The target is an mRNA interferase from Eubacteriales.

Target sequence: MKIMRNTIIWAELKSGIKHIQAGQRPCIVVSCDKANRNAPVYTVIPGTTNLGKNHIPVHFEIDPRDIKGYLKCTTMFLPEQIITIDKSQIIQTAGIITNTEAIKLIDEMLIRQLQIGEYDGR

Starting nanobody, numbered sequentially rather than by an antibody scheme: QVQLQESGGGLVQPGGSLRLSCAASGFTFDFFNMYWVRQAPEKGLEWVSTIEFDDDEKYYKDSVKGRFTVSRDNAKNTLYLQMNSLKPEDAAQYYCATQLFDEFGLEQYRGQGTQVTVSS

Folding the sequences together gives this model.
């Protein structure tokens, strides 16, 4: 399966720095498809199945019903920890997000986290 | 729940044929590799065949190559193993299997198996 935007992958994220997600993690591919087809790297949002309390407004959840593929349980994704990975870090493709409301939510949270289009220095 | 259910085993004479089936559910069948493994009495599990989800590439243990054919029907979520020219050494419990990654790592899933007996 080709890795496209909104694909969920399992990836090995390198060594933990305090507060940064590391280890084997589900990740949403958010790089554009021109890059996904042509570059050896992907921009991804890492996730965790250890949900705890959701206290950060940009965090969002993807449910197994939102994808085609296999996701065992609801997974929380952390846009503030967006990262680049190499294709060699990919372990297995989990599936692709098909729920259009979930796709809109990903875009909205990236816009909020990165203050796209509305930066004013506040 | 991931579920795999094999069927189609039975008793056959040497040189005979059987077709095994495996019904799959709980995951998107055509996104993942599928395998056949077998276990003879008092022996470990032995890999038999793999079919990859991508391009339907097929791989076989040397001793079954040319006699066994793995296939899948993605519309029916069903994996098949066509076994021809059966030998006594092929007698075993046959399982279909897949590997799915989750927060505990690469998890192995297999069904209850179906028995193949080859006797003269």

All structures and binding effects here, however plausible, are computed rather than measured.

The first variant, F32→Q, F101→W and Y109→M, is expected to reduce affinity sharply. In the starting binder, F101 in CDR3 rests against target W10, Q24, I91 and Q92, while binder F32 and Y109 both engage target Y70. The variant cannot be placed reliably, and the damage cannot be traced to one mutation.

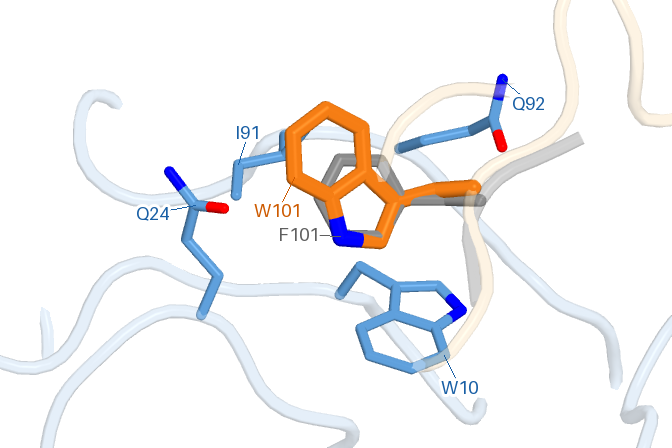
Binder F101→W beside target W10, Q24, I91 and Q92, with the old side chain gray, the new one orange and target residues blue. Each close-up shows one of several predicted models, with close polar atoms joined by dashes; the text goes by what most predictions agree on, which may be fewer bonds.

T28→D, D54→E and F101→N together are predicted to be very harmful. Binder T28 in CDR1 originally hydrogen-bonds to the backbone of target G69. No dependable complex emerges, but a small, polar asparagine seems a poor substitute for a ring lying against target W10 and I91.

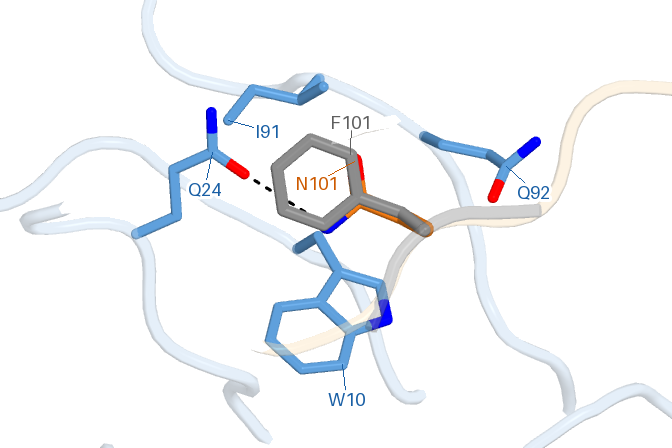
Binder F101→N with target W10, Q24, I91 and Q92.

Next, F101→H, D102→E and G105→A are expected to hurt badly. They put a more polar ring at binder position 101 and lengthen the acid that forms a salt bridge with target K72. The new arrangement is too uncertain to show which matters.

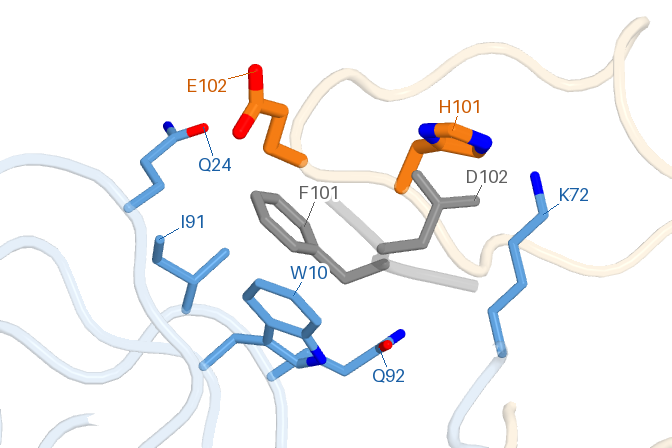
Binder F101→H and D102→E, overlaid on the earlier pose, with target W10, Q24, K72, I91 and Q92.

Combining G26→W, L100→A and F101→L is expected to reduce affinity greatly. Binder L100 normally leans on target Y70, which alanine may be too short to reach, though there is no trustworthy structure to confirm this.

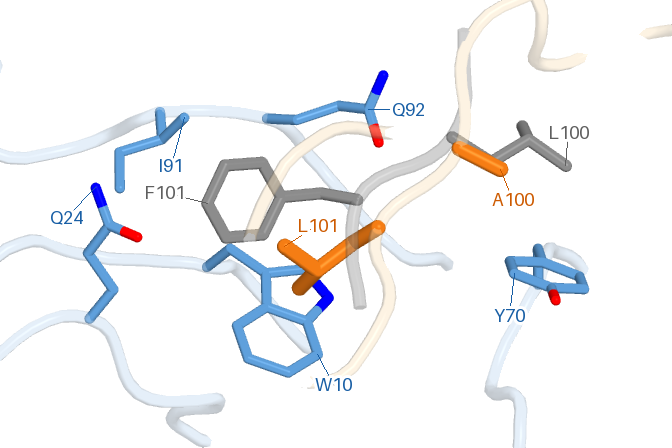
Binder F101→L and L100→A, overlaid on the earlier pose, with target W10, Q24, Y70, I91 and Q92.

T28→A, Q99→G and E103→P are predicted to be harmful, leaving the starting design as the running best. Binder A28 keeps the backbone-to-backbone hydrogen bond with target G69 but lacks the hydroxyl that makes a second bond. That loss, or altered CDR3 flexibility from glycine and proline, may outweigh the new contacts of binder P103 with target W10 and T49 and a salt bridge from binder D30 to target K68.

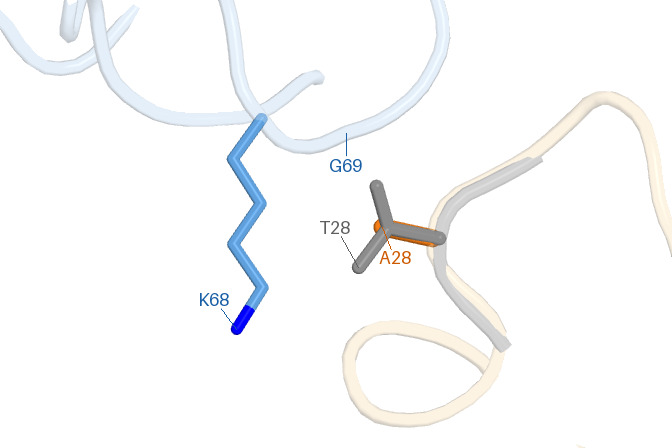
Binder T28→A with target K68 and G69.

The variant with F53→W, D54→E and F101→M is expected to help, and becomes the running best. Binder M101 covers the same target residues as phenylalanine, keeping the backbone hydrogen bond to Q92 but not the one to W10. Its flexible, nonpolar chain may mould well to this patch. In CDR2, W53 retains contact with target M1, and E54 grazes target M1 and K2. No single mutation can claim the gain, and all three carry forward.

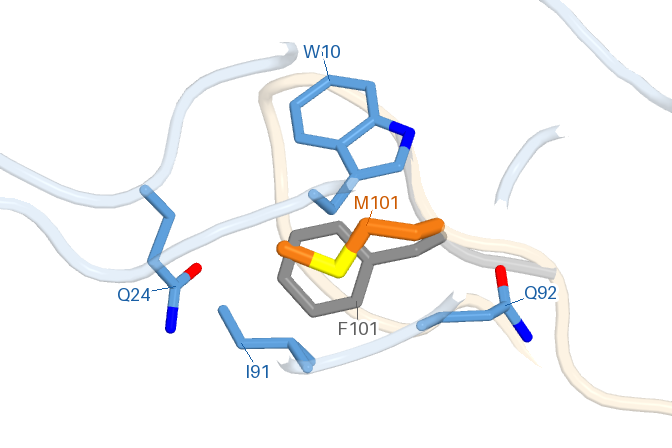
Binder F101→M with target W10, Q24, I91 and Q92.

On this background, T28→A, E103→D and L106→K are expected to reduce affinity. Binder position 28 again loses its side-chain hydrogen bond to target G69, and the charged K106 in CDR3 gives up leucine's packing against target I91. Binder D103 gains a hydrogen bond to target T49, apparently too little to compensate.

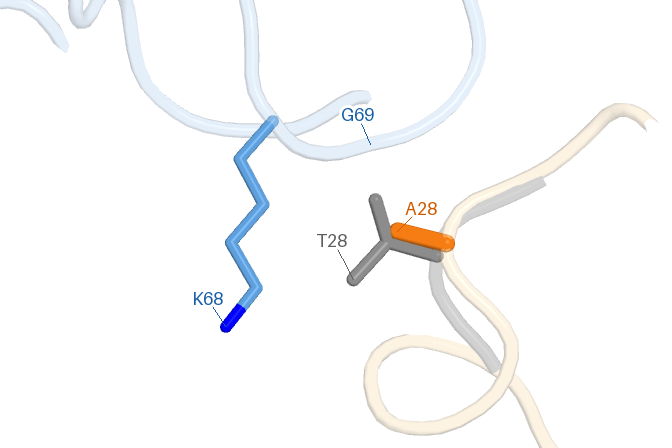
Binder T28→A beside target K68 and G69.

D30→E, Q99→K and L106→M are expected to enhance affinity, and all three join the running best. Binder D30 in CDR1 has no stable contact in the previous running best, whereas E30 forms a salt bridge with target K68, perhaps because the extra carbon eases the reach. Binder K99 preserves a backbone hydrogen bond to target Q92, and position 106 shifts its packing from target I91 to Q92. Their separate contributions are unknown.

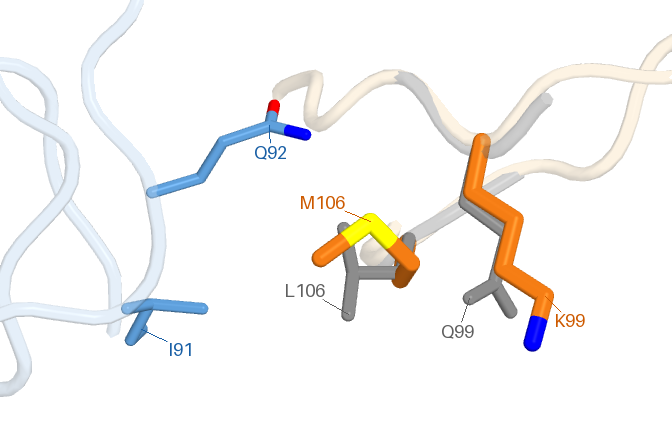
Binder L106→M and Q99→K with target I91 and Q92.

The combination of G26→D, L100→I and D102→G is expected to hurt. Binder I100 still lies against target Y70, but glycine at 102 removes both the packing and the salt bridge with target K72. The hydrogen bond from binder Y109 to target Y70 also disappears. The missing charge pair is a plausible cause, although a looser CDR3 could contribute.

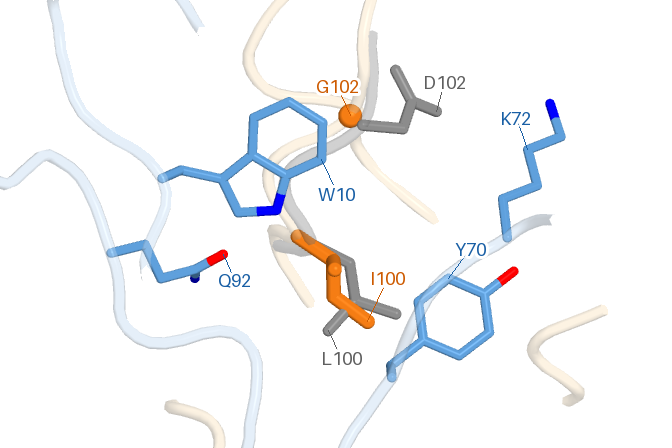
Binder L100→I and D102→G with target W10, Y70, K72 and Q92.

G26→Y, L100→R and E103→T are predicted to be very harmful. Binder R100 still meets target Y70, and binder T103 settles against target T49. Elsewhere, however, binder V2 and F27 lose target Y70, and binder T28 loses its backbone-to-backbone bond with target G69. This suggests that added bulk or charge near Y70 displaces CDR1.

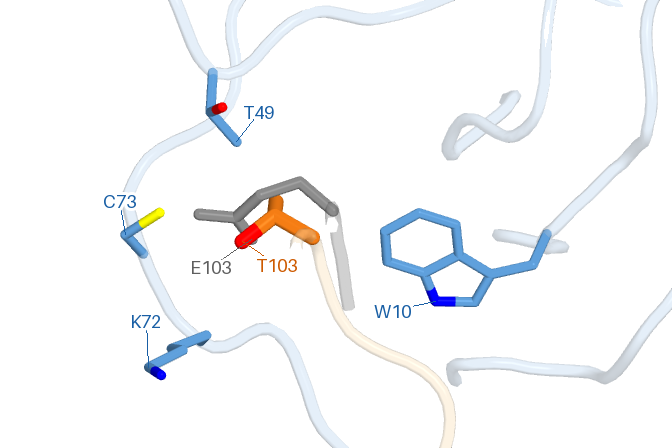
Binder E103→T with target W10, T49, K72 and C73.

A variant carrying F27→P, F31→Y and F104→I is expected to reduce affinity. Binder Y31 extends its contacts to target M1 and I96, and binder position 104 stays marginal. Proline at 27, though, only brushes target Y70 where phenylalanine sits against it, and binder Y109 loses its hydrogen bond there. A weaker hold on this tyrosine probably outweighs the added contacts.

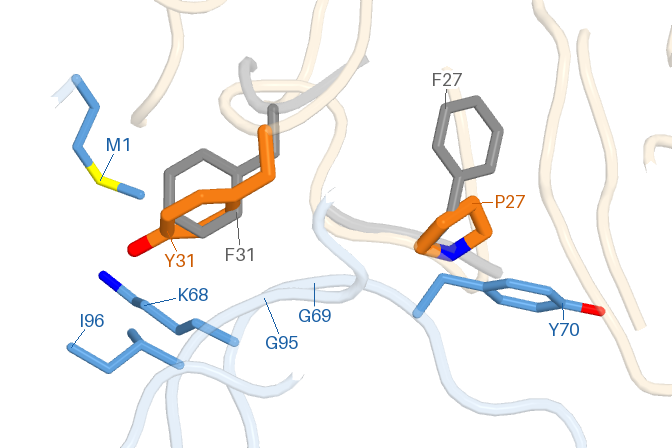
Binder F31→Y and F27→P with target M1, K68, G69, Y70, G95 and I96.

Together, T28→A, M101→L and M106→L are expected to hurt considerably. Binder L101 still packs against target W10 and I91 but no longer against Q24 and Q92, so a branched chain may fit this patch less well than methionine. Binder L106 also draws back from target Q92, and binder A28 again lacks the hydroxyl bond to target G69. Any of these losses could matter.

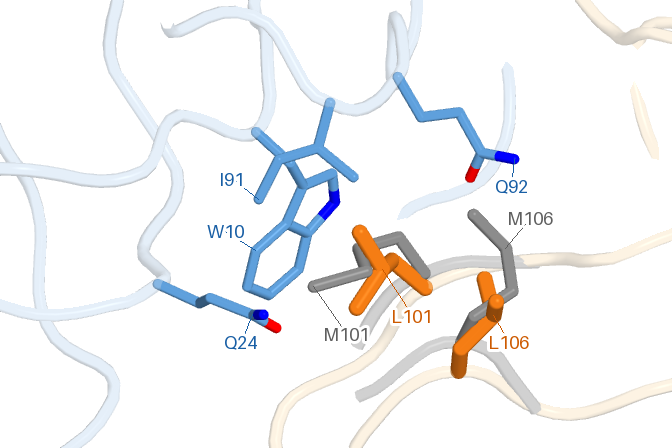
Binder M101→L and M106→L with target W10, Q24, I91 and Q92.

G26→K, F27→Y and W53→V are predicted to be harmless but bring no clear gain, so the running best is unchanged. Binder Y27 keeps an aromatic ring against target Y70, while binder K26 remains peripheral. Binder V53 has only a glancing contact with target M1, which hints that a large ring at 53 is dispensable.

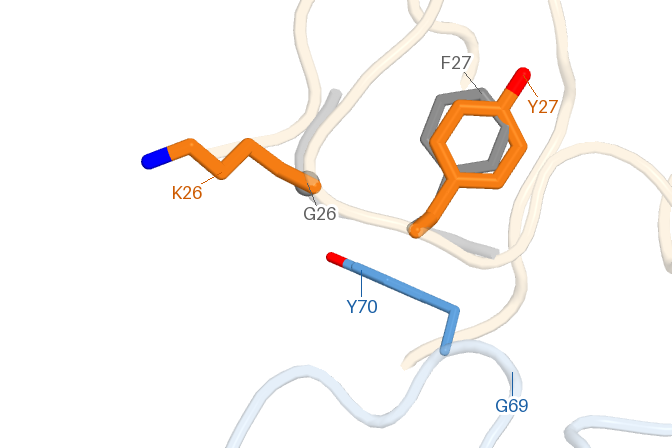
Binder F27→Y and G26→K with target G69 and Y70.

Introducing F32→I, D102→R and F104→R is expected to reduce affinity severely. In the running best, binder F32 spans target G69, Y70, Q92 and A94, and binder D102 pairs with target K72. The variant has no reliable placement. Isoleucine may cover less surface than the ring, and two arginines near that lysine would plausibly repel it.

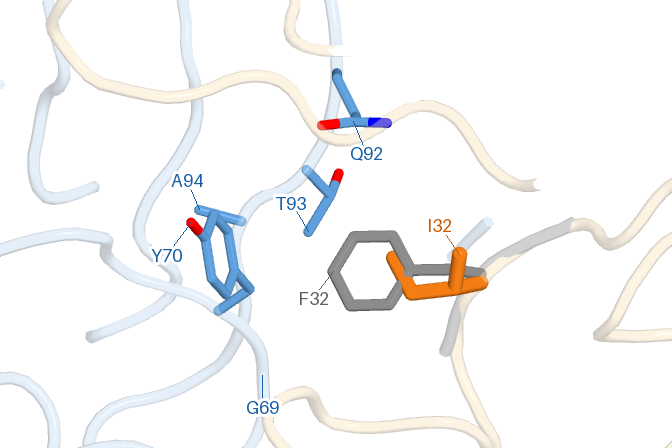
Binder F32→I, overlaid on the earlier pose, with target G69, Y70, Q92, T93 and A94.

F31→V, F32→Y and D102→E are predicted to be strongly harmful. Binder Y32 adds hydrogen bonds to the backbone of target Y70, T93 and A94, and binder E102 keeps the salt bridge to target K72. Yet binder V31 loses the ring's contacts with target K68, G69 and G95. That lost packing may dominate, and burying a hydroxyl can also cost more than its hydrogen bonds repay.

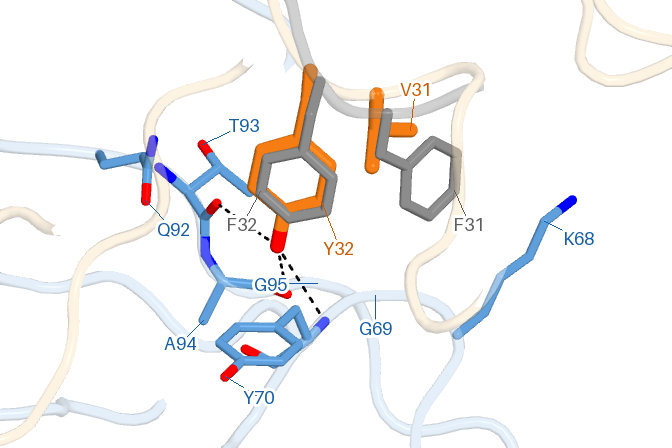
Binder F32→Y and F31→V with target K68, G69, Y70, Q92, T93, A94 and G95.

The best design overall carries D30→E, F53→W, D54→E, Q99→K, F101→M and L106→M. Together these are expected to enhance affinity greatly over the start, with moderate confidence in the modelled interface.

Final sequence: QVQLQESGGGLVQPGGSLRLSCAASGFTFEFFNMYWVRQAPEKGLEWVSTIEWEDDEKYYKDSVKGRFTVSRDNAKNTLYLQMNSLKPEDAAQYYCATKLMDEFGMEQYRGQGTQVTVSS

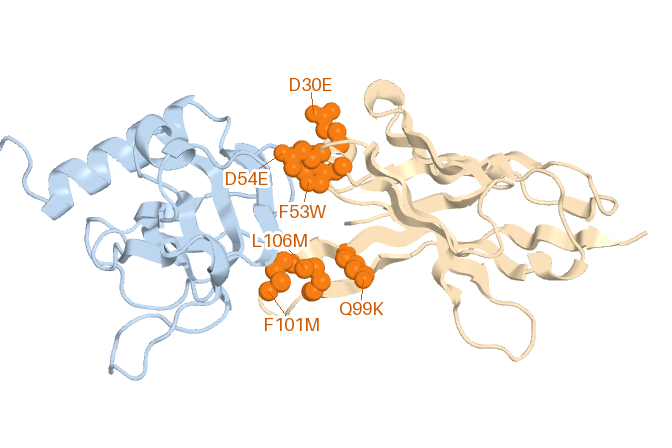
The final complex, with the target pale blue, the binder pale orange and side chains that differ from the start as orange spheres.

The predictions favor a binder that holds both the target loop from K68 to K72 and the strand surface of W10, Q24, I91 and Q92. At the loop, they favor surrounding target Y70 with binder V2, an aromatic ring at 27, L100 and a hydrogen-bonding Y109. Binder T28 offers its hydroxyl to target G69, and phenylalanines at 31 and 32 link the loop to the neighboring strand. Acids suit the two target lysines, with binder E30 facing K68 and binder D102 facing K72.

On the strand surface, the preferred design has flexible, nonpolar methionines at binder 101 and 106, with backbone hydrogen bonds from 99 and 101 to target Q92. Phenylalanine also fits at 101, and binder position 53 appears tolerant. Because the mutations come in groups, the cautions are inferences: the predictions disfavor alanine at binder 28, loss of the rings at 27, 31 or 32, arginine at 100, removal or reversal of the charge at 102, and tryptophan, asparagine, histidine or leucine at 101.